Fitting an antibody Fv to a DUF4873 domain

A protein surface that mixes exposed hydrocarbon with charges and bare backbone poses a chemical problem: a binder must cover the greasy parts while replacing the hydrogen bonds that the polar parts made to water. The surface here belonged to a DUF4873 domain-containing protein from Streptomyces, and the binder was an antibody Fv. All structures and binding changes were computational predictions, unconfirmed by measurement.

Target sequence: MNDDEVYDGPASLTVAGVAQEARVRLAGRIDPIDGKYHWQGTVVAASSPEKLSGGLAVSVTIGSRTAEGRLAEQTPWGSYSITGVGAPPFDQAELD

Starting Fv: VH: QVQLVQSGSELKKPGASVKVSCKASEYTFNRYDMNWVKQAPGQGFEWMGWIDIIIGEPTYAQGFTGRFVFSLDTSVSTAYLQISSLKAEDTATYYCANTYSVSKDYWGQGTTVTVSS VL: DVVMTQTPPSLPVNPGEPASISCRSSQSLLNSNGNSNLHWYLQKPGQSPQLLIYKGSKLASGVPDRFSGSGSGTDFTLKISWVEAEDVGVYFCSQGVGESPTFGGGTKLEIK

Structure prediction before any mutation:
């Protein structure tokens, strides 16, 4: 399958200083080319999805962890992708 | 280049089951969703829901939460739609679809399921 | 659910003439960034849909610029500045607000 660390659950998304509750599905792994942790995923649901906008920086908070990422433009199906490099906002222990 | 290739059309009797496959090209690795869409004859489209390609967790639209099951076999890059206890109203063409970017999406060629006695 | 109402249901047009298709949503599709989550698709005979216009007015990849979209909020229009034989098919508007996309009933464009 894949070796990615995976998170599916609630998160707080902060865009331009405004926080909202969301559900995210994120996965990540060490990229062997640059040696850095890369994580990515989808905003599955959000309390105010119309306030999300592609191209914007986003802070993702899960429990006590916060990580910086970027939103891709909303797809015609209504979804947003998030990507980030560095320590993710999750680990496998938080999924249990 | 992303391609979605669906299984062939099927003729079924009421009460039977059908499993539609949708095989994605290897170059869909950075895609997270596969949507399923129903188009009844002479009608528009109904979104049935989607499945997360990485985690394999489905989300169903209202009205598609009973007899409909989305699943994956990631070893062959294939998504599945299974419909059980087929009814005449299930007669439709079913599409899988995902989005490569905001300005471009990909649809399978469609699988027509015909349910008749 | 957001209801998408599309008119006309059928649109016969001579080659070279303009065409216009209307789509109305039951609630505003406007995002905070000023874009509307309204999209237009063409389903040519015997084919799957292809995206023409996204976010109300933006041309999808590979689509000729004789197609244009306008409108905001709840009222939207797809225009073809001149119709060619390859434009035959059924046109659908769609919305992607939140988690439940919905589609208009379609407009069948035919060459007279």
């Amino acid at each position: 399958m894949n070796d990615d660390e995976v998170y599916d659950g609630p998160a707080s998304l902060t865009v331009a200083g405004v926080a909202q509750e969301a559900r995210v599905r994120l996965a990540g792994r060490i990229d062997p080319i640059d040696g850095k942790y890369h994580w990515q995923g989808t905003v599955v649901a959000a309390s105010s999805p119309e306030k999300l906008s592609g191209g914007l920086a986003v802070s993702v908070t899960i429990g006590s962890r916060t990580a910086e990422g970027r939103l891709a433009e909303q797809t015609p199906w209504g979804s947003y992708s998030i990507t980030g490099v560095g320590a993710p906002p999750f680990d496998q222990a938080e999924l249990d | 280049q992303v391609q979605l290739v669906q299984s062939g059309s099927e003729l079924k009797k009421p009460g039977a089951s059908v499993k539609v496959s949708c095989k994605a090209s290897e170059y869909t690795f950075n895609r997270y969703d596969m949507n399923w869409v129903k188009q009844a004859p002479g009608q528009g489209f109904e979104w049935m829901g989607w499945i997360d390609i990485i985690i394999g967790e489905p989300t169903y639209a209202q009205g598609f939460t009973g007899r409909f099951v989305f699943s994956l076999d990631t070893s062959v890059s294939t998504a599945y739609l299974q419909i059980s206890s087929l009814k005449a109203e299930d007669t439709a063409t079913y599409y899988c679809a995902n989005t490569y970017s905001v300005s471009k999406d990909y649809w399978g060629q469609g699988t027509t399921v015909t349910v008749s006695s | 659910d957001v209801v998408m109402t599309q008119t006309p249901p059928s649109l016969p047009v001579n080659p070279g003439e303009p065409a216009s298709i209307s789509c109305r949503s039951s609630q505003s599709l406007l995002n905070s960034n000023g874009n509307s989550n309204l999209h237009w698709y063409l389903q040519k005979p015997g084919q799957s849909p292809q995206l023409l216009i996204y976010k109300g007015s933006k041309l999808a990849s590979g689509v000729p610029d004789r197609f244009s979209g306008s409108g905001s909020g709840t009222d939207f229009t797809l225009k073809i500045s001149w119709v060619e034989a390859e434009d035959v098919g059924v046109y659908f508007c769609s919305q992607g607000v939140g988690e439940s996309p919905t589609f208009g009933g379609g407009t069948k464009l035919e060459i007279k």

The prefixes H: and L: mark the binder's heavy and light chains, each numbered sequentially, and unprefixed residues belong to the target. At the start, Trp77 projected from a target loop into a pocket between the two chains. CDR-H2 covered the strand bearing Arg25, while CDR-L1 reached Glu50, Ser53 and Gln74. Each mutant was compared with the parent, the best design up to that point, and only improvements were carried forward.

L:Glu99→Arg on the binder sent predicted binding far above the parent's. This CDR-L3 glutamate had made no lasting contact. Arginine hydrogen-bonded to Thr42 and the backbone of Val43, and lay against Gly78 and Ser79. Its reach and hydrogen-bond donors probably explained the gain, helped by a positive charge facing an acidic target. This mutant became the parent.

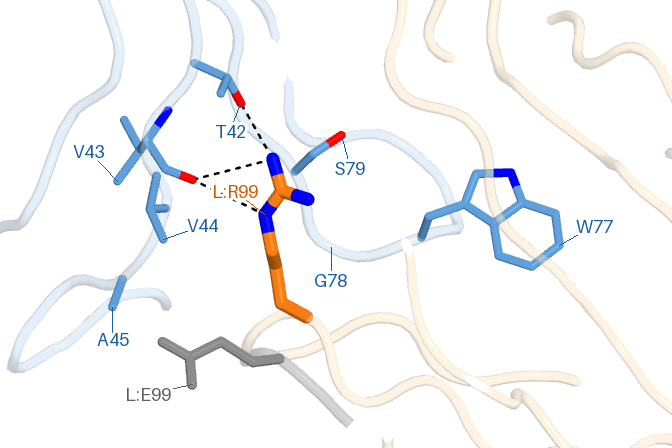
L:Glu99→Arg near Thr42, Val43, Gly78 and Ser79, with the old side chain gray, the new one orange and target residues blue. Throughout, dashed lines are the polar contacts of just the one model drawn; the text goes by what most predictions agree on, which may be fewer bonds.

As far as binding the target went, L:Ser32→Gly + L:Asn37→Met was predicted to be beneficial. In CDR-L1, glycine gave up serine's side-chain hydrogen bonds but bonded through its backbone to Glu50, Leu52 and Ser53, perhaps because it could bend more freely. Methionine replaced a hydrogen bond to Gln74 with packing against it. Neither could be credited alone, and both were kept.

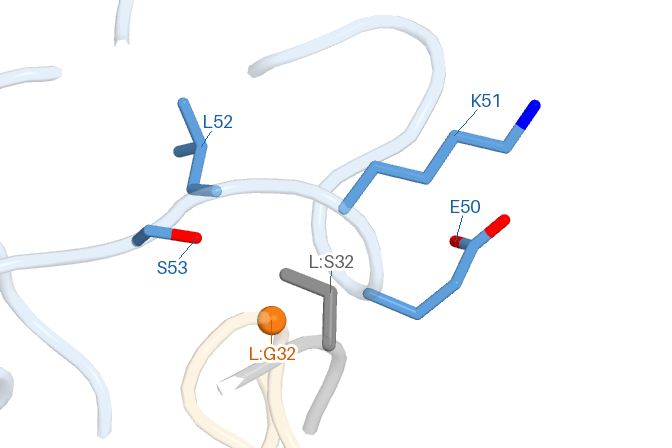
L:Ser32→Gly beside Glu50, Lys51, Leu52 and Ser53.

With H:Asp33→Glu, the binder was expected to bind about as tightly as the parent. The CDR-H1 aspartate had only grazed Thr42, whereas the longer glutamate hydrogen-bonded to Ser79. Meanwhile L:Arg99 lost its bond to Thr42, so gains and losses may have cancelled.

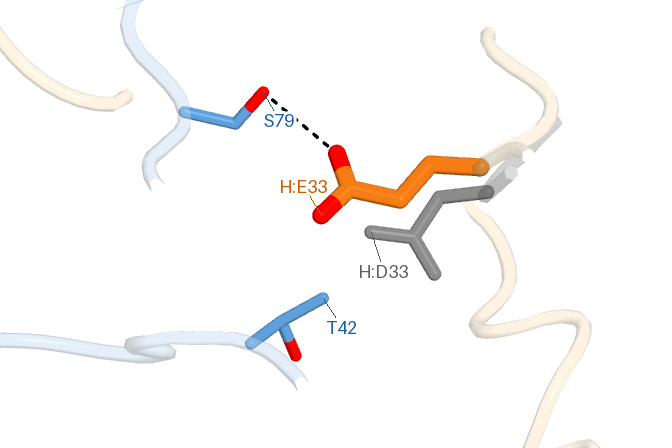
H:Asp33→Glu with Thr42 and Ser79.

Relative to the parent, L:Gly32→Lys + L:His39→Ala probably bound far worse. Lysine rested on Lys51, Leu52 and Ser53 without glycine's backbone hydrogen bonds, and alanine lost the histidine ring's packing on Pro76. The salt bridge from H:Asp52 to Arg25 also disappeared. Either mutation could have been responsible.

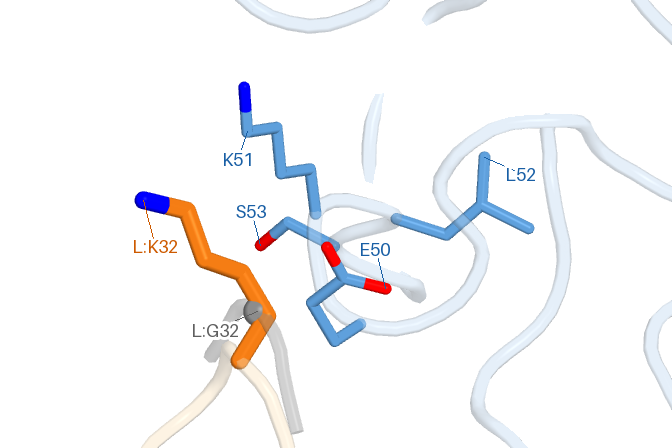
L:Gly32→Lys next to Glu50, Lys51, Leu52 and Ser53.

In this binder, H:Val102→Pro left predicted binding essentially unaltered. Both residues packed on Glu73 from CDR-H3, and a new hydrogen bond from H:Asp105 to Trp77 brought no clear benefit. Either compact nonpolar side chain apparently sufficed.

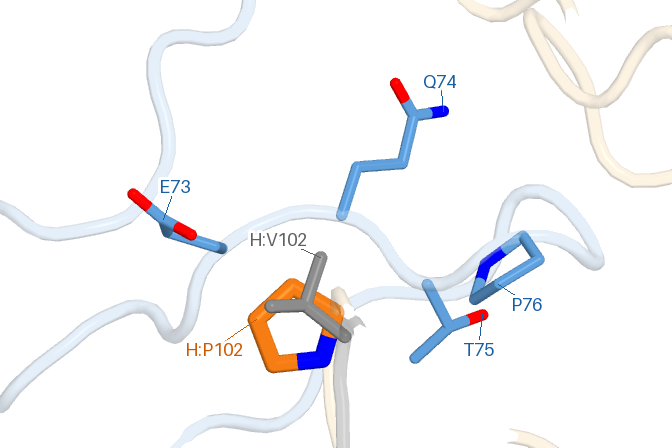
H:Val102→Pro along the loop from Glu73 to Pro76.

H:Asn35→Thr took modelled binding down from the parent's level. Both residues touched Trp77 from CDR-H1, so the local contacts did not explain the decline. Threonine's branched shape may have suited the pocket less well, and farther away H:Ile54 lost its packing on Arg25, Leu26 and Gly41.

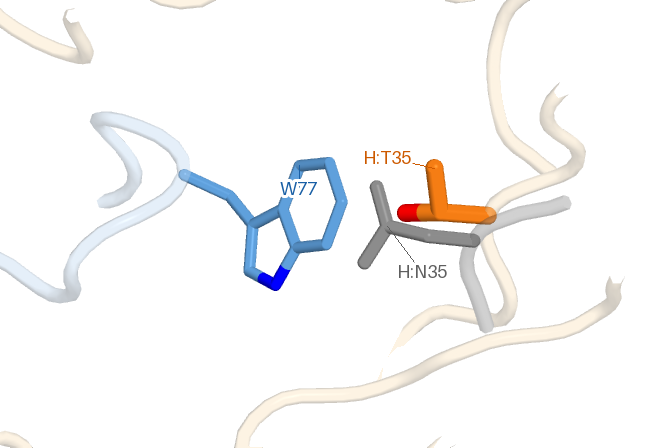
H:Asn35→Thr against Trp77.

For binding the target, H:Asp52→Asn + H:Ala97→Leu + L:Gly32→Leu was computed to be highly detrimental. The complex could not be modelled reliably, so any explanation rested on the parent's structure. There, H:Asp52 had paired with Arg25, a salt bridge that neutral asparagine could not make. Leucine may also have crowded Trp77 at H:97 or disturbed the backbone hydrogen bonds at L:32.

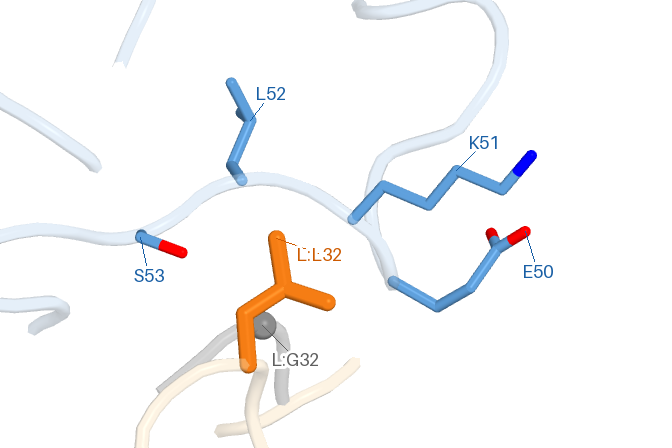
L:Gly32→Leu laid onto the parent's pose, beside Glu50, Lys51, Leu52 and Ser53.

With L:Asn31→Glu + L:Gly32→Asn, the binder was expected to bind much less tightly. Glutamate hydrogen-bonded to Tyr80 instead of Gln74, and the new asparagine merely brushed Glu50, Lys51 and Ser53. The bond to Tyr80 apparently could not repay the loss of the backbone pairing that had anchored CDR-L1.

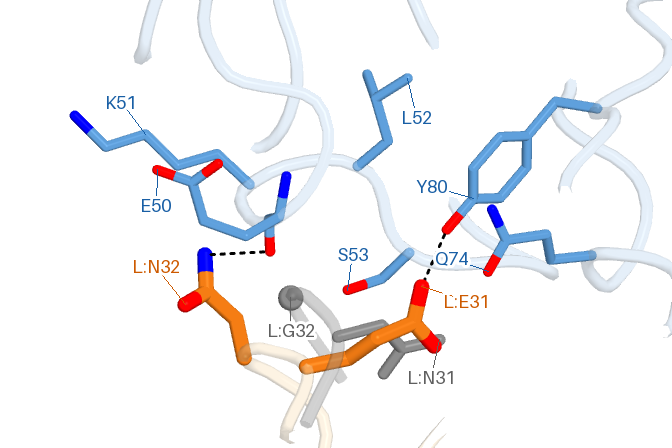
L:Asn31→Glu + L:Gly32→Asn among Glu50, Leu52, Ser53, Gln74 and Tyr80.

Compared with the parent, H:Ile55→Ser + H:Thr99→Met + L:Val97→Thr was predicted to bind far worse. In CDR-H2, isoleucine had covered Val6, Asp8 and Arg25, but serine reached only Val6. Methionine in CDR-H3 touched Trp77 as well as Thr75, and threonine in CDR-L3 kept the backbone bond to Gln74. Lost nonpolar coverage at H:55 was a plausible cause, though it was not isolated.

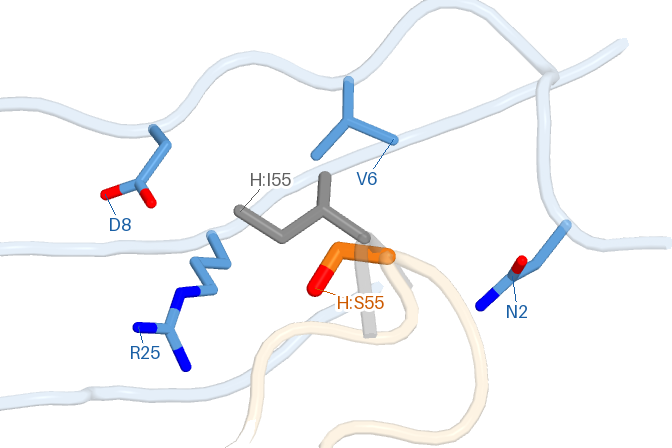
H:Ile55→Ser near Val6, Asp8 and Arg25.

In this binder, H:Ile53→Met + L:Gly96→Arg + L:Val97→Met sharply reduced predicted binding, and no trustworthy pose emerged. H:Ile53 had made no persistent contact, whereas both CDR-L3 residues had bonded to Gln74 through their backbones. Longer side chains might have prevented that close approach.

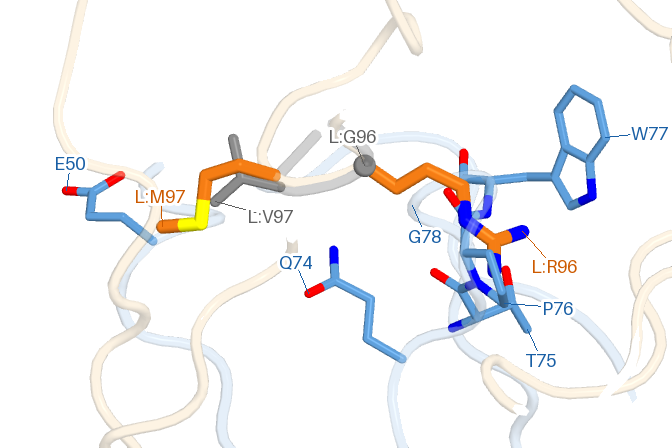
L:Gly96→Arg + L:Val97→Met laid onto the parent's pose, near Glu50 and the loop from Gln74 to Gly78.

H:Arg31→Gln + H:Ile55→Leu + L:Asn31→Asp left computed binding roughly flat. The arginine had scarcely touched Gln40, so glutamine had little to lose. Leucine still covered Val6 and Arg25, consistent with a preference for nonpolar bulk there. Aspartate dropped the hydrogen bond to Gln74, suggesting that this bond was dispensable, unless other changes compensated.

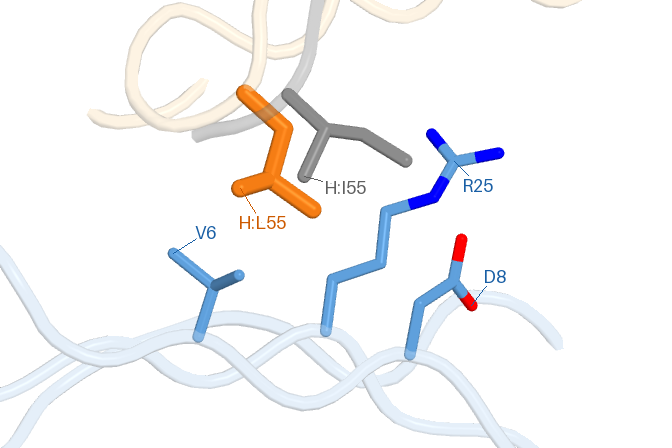
H:Ile55→Leu with Val6, Asp8 and Arg25.

As far as target binding went, H:Glu57→Lys + H:Asp105→Val + L:Lys58→Asn was predicted to be beneficial. Like the glutamate, lysine packed on Arg25 from CDR-H2, but it added a backbone hydrogen bond there and a salt bridge to the target's Asp96. In CDR-H3, valine packed on Pro76 and Trp77, where aspartate had hardly touched the indole. Neither residue at L:58 held a contact.

The pose also shifted, and H:Asp52 exchanged its salt bridge with Arg25 for a hydrogen bond to Thr42. Better charge matching and a greasier pocket were both plausible reasons for the gain, but could not be separated. All three mutations passed into the new parent.

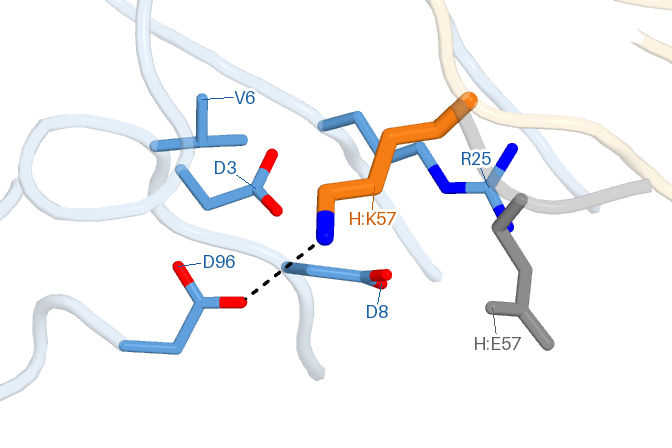
H:Glu57→Lys among Asp3, Val6, Asp8, Arg25 and Asp96.

With H:Pro58→Ser + L:Val97→Asn + L:Pro101→Ile, the binder was expected to bind far less tightly. Serine preserved the backbone bond to Arg25, and isoleucine still touched Trp77. Asparagine, however, lost valine's packing on Glu50 and its backbone bond to Gln74, and the H:Lys57 salt bridge disappeared. Removing two prolines may also have loosened the loops.

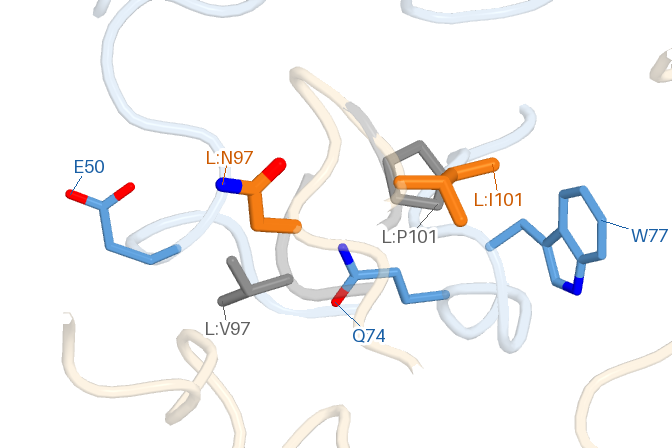
L:Val97→Asn + L:Pro101→Ile with Glu50, Gln74 and Trp77.

Relative to the parent, H:Asn35→Asp + L:Gly32→Lys + L:Pro101→Arg probably bound far worse. Its placement on the target was too uncertain to read contacts from. H:Asn35 and L:Pro101 had both lined the Trp77 pocket, where burying charges would likely be costly, and lysine again displaced the backbone-bonding glycine.

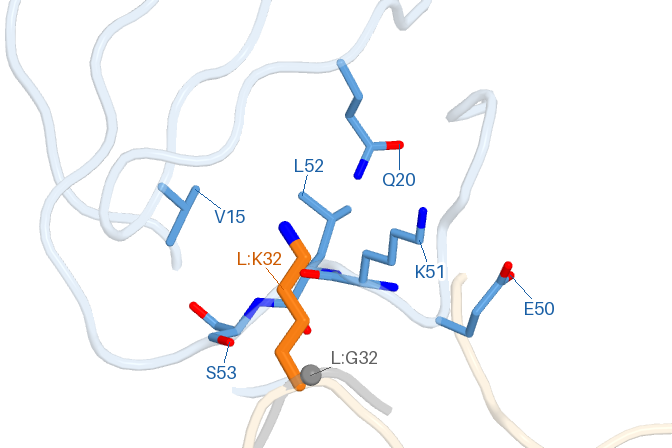
L:Gly32→Lys laid onto the parent's pose, near Glu50, Lys51, Leu52 and Ser53.

In this binder, H:Thr99→Ala + L:Gly32→Ser + L:Arg99→Glu greatly reduced modelled binding. Alanine touched Trp77 but lost threonine's hydrogen bond to it and its packing on Thr75. Serine bonded to Leu52 and Ser53 but not Glu50. In this parent, L:Arg99 had bonded to the Ser47 backbone, packed on Pro49 and formed a salt bridge with Glu50, all of which glutamate traded for contacts with Ala45 and Ala46. That reversal probably contributed, given arginine's earlier effect alone.

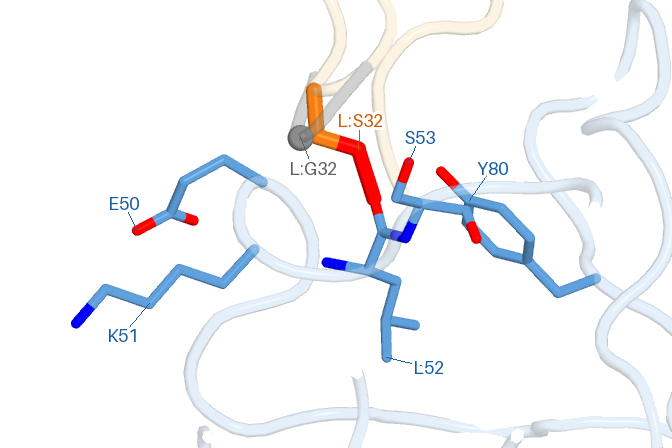
L:Gly32→Ser beside Glu50, Lys51, Leu52 and Ser53.

L:Gly32→Leu + L:Val97→Ile brought predicted binding below the parent's. Isoleucine reproduced valine's contacts with Glu50 and Gln74. Leucine kept the backbone bond to Glu50 and packed on Lys51, but lost the bonds to Leu52 and Ser53, making it the likelier cause. The H:Lys57 salt bridge was lost too.

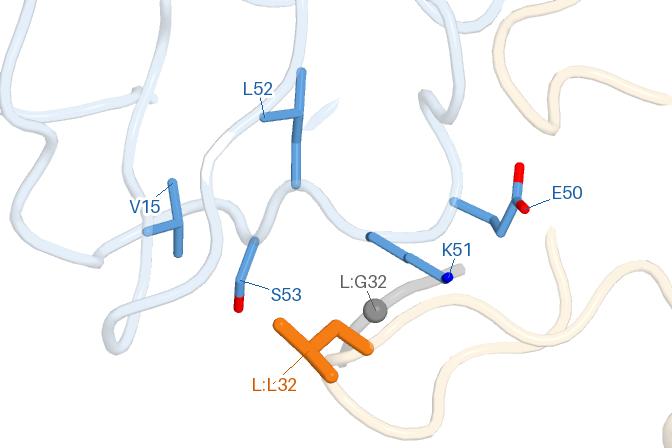
L:Gly32→Leu next to Glu50, Lys51, Leu52 and Ser53.

For binding the target, L:Gly32→Ile + L:Val97→Ala + L:Arg99→Pro was computed to be strongly detrimental. Isoleucine packed on Lys51 and Ser53 but retained only the Glu50 backbone bond. Alanine made just glancing contact with Gln74, and proline replaced none of arginine's interactions. Both light-chain loops thus seemed to lose their grip around Glu50.

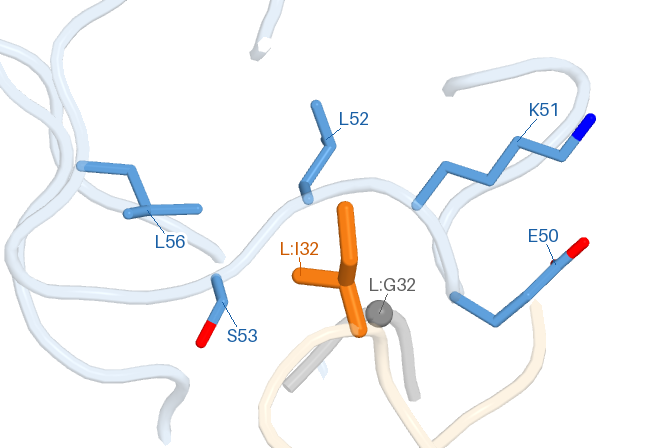
L:Gly32→Ile near Glu50, Lys51, Leu52, Ser53 and Leu56.

With H:Ala97→Gly + L:Gly96→Lys, the binder was expected to bind much less tightly, and the model gave no dependable pose. The alanine methyl had touched Trp77, so removing it may have left a cavity. L:Gly96 had bonded through its backbone to Gln74 and Gly78, an arrangement that probably left little room for lysine.

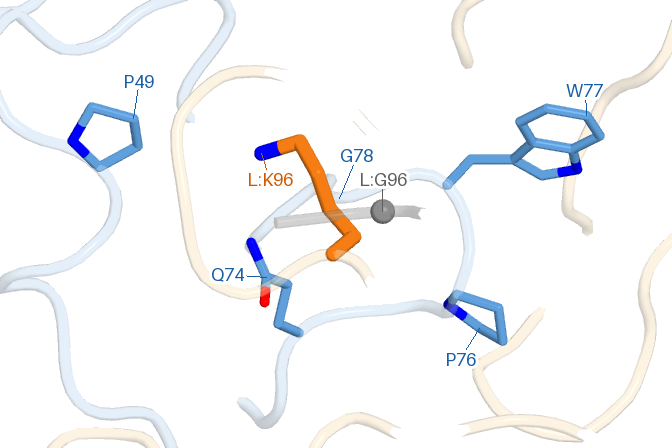
L:Gly96→Lys laid onto the parent's pose, near Pro49, Gln74, Pro76, Trp77 and Gly78.

The best design overall carried H:Glu57→Lys + H:Asp105→Val + L:Ser32→Gly + L:Asn37→Met + L:Lys58→Asn + L:Glu99→Arg. It was predicted to bind far better than the starting Fv, through a confidently modelled interface.

Final Fv: VH: QVQLVQSGSELKKPGASVKVSCKASEYTFNRYDMNWVKQAPGQGFEWMGWIDIIIGKPTYAQGFTGRFVFSLDTSVSTAYLQISSLKAEDTATYYCANTYSVSKVYWGQGTTVTVSS VL: DVVMTQTPPSLPVNPGEPASISCRSSQSLLNGNGNSMLHWYLQKPGQSPQLLIYKGSNLASGVPDRFSGSGSGTDFTLKISWVEAEDVGVYFCSQGVGRSPTFGGGTKLEIK

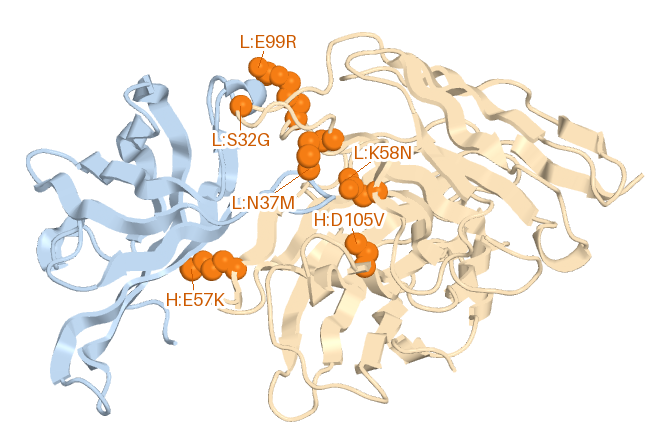
The final complex, with the target pale blue, the binder pale orange and side chains that differ from the start as orange spheres.

The predictions favored a snug, uncharged pocket for Trp77, lined by H:Asn35, H:Val37, H:Trp47, H:Ala97, H:Val105, H:Trp107, L:Pro101 and L:Phe103, with H:Thr99 supplying a hydrogen bond. Around it they favored glycine at L:32 and L:96, where the binder's backbone met the target's, and a branched nonpolar residue at L:97. They also favored arginine at L:99 near Glu50, lysine at H:57 near the target's Asp96, isoleucine or leucine at H:55 over Val6 and Arg25, and methionine at L:37 against Gln74. H:33 and H:102 tolerated the modest changes tried.

The changes to avoid were side chains on either glycine, new charges or resized residues in the tryptophan pocket, a small polar residue at H:55, and loss of the arginine at L:99. Only the preferences for L:Arg99 over glutamate and H:Asn35 over threonine were isolated by single mutations, and the rest were inferred from combinations and modelled contacts.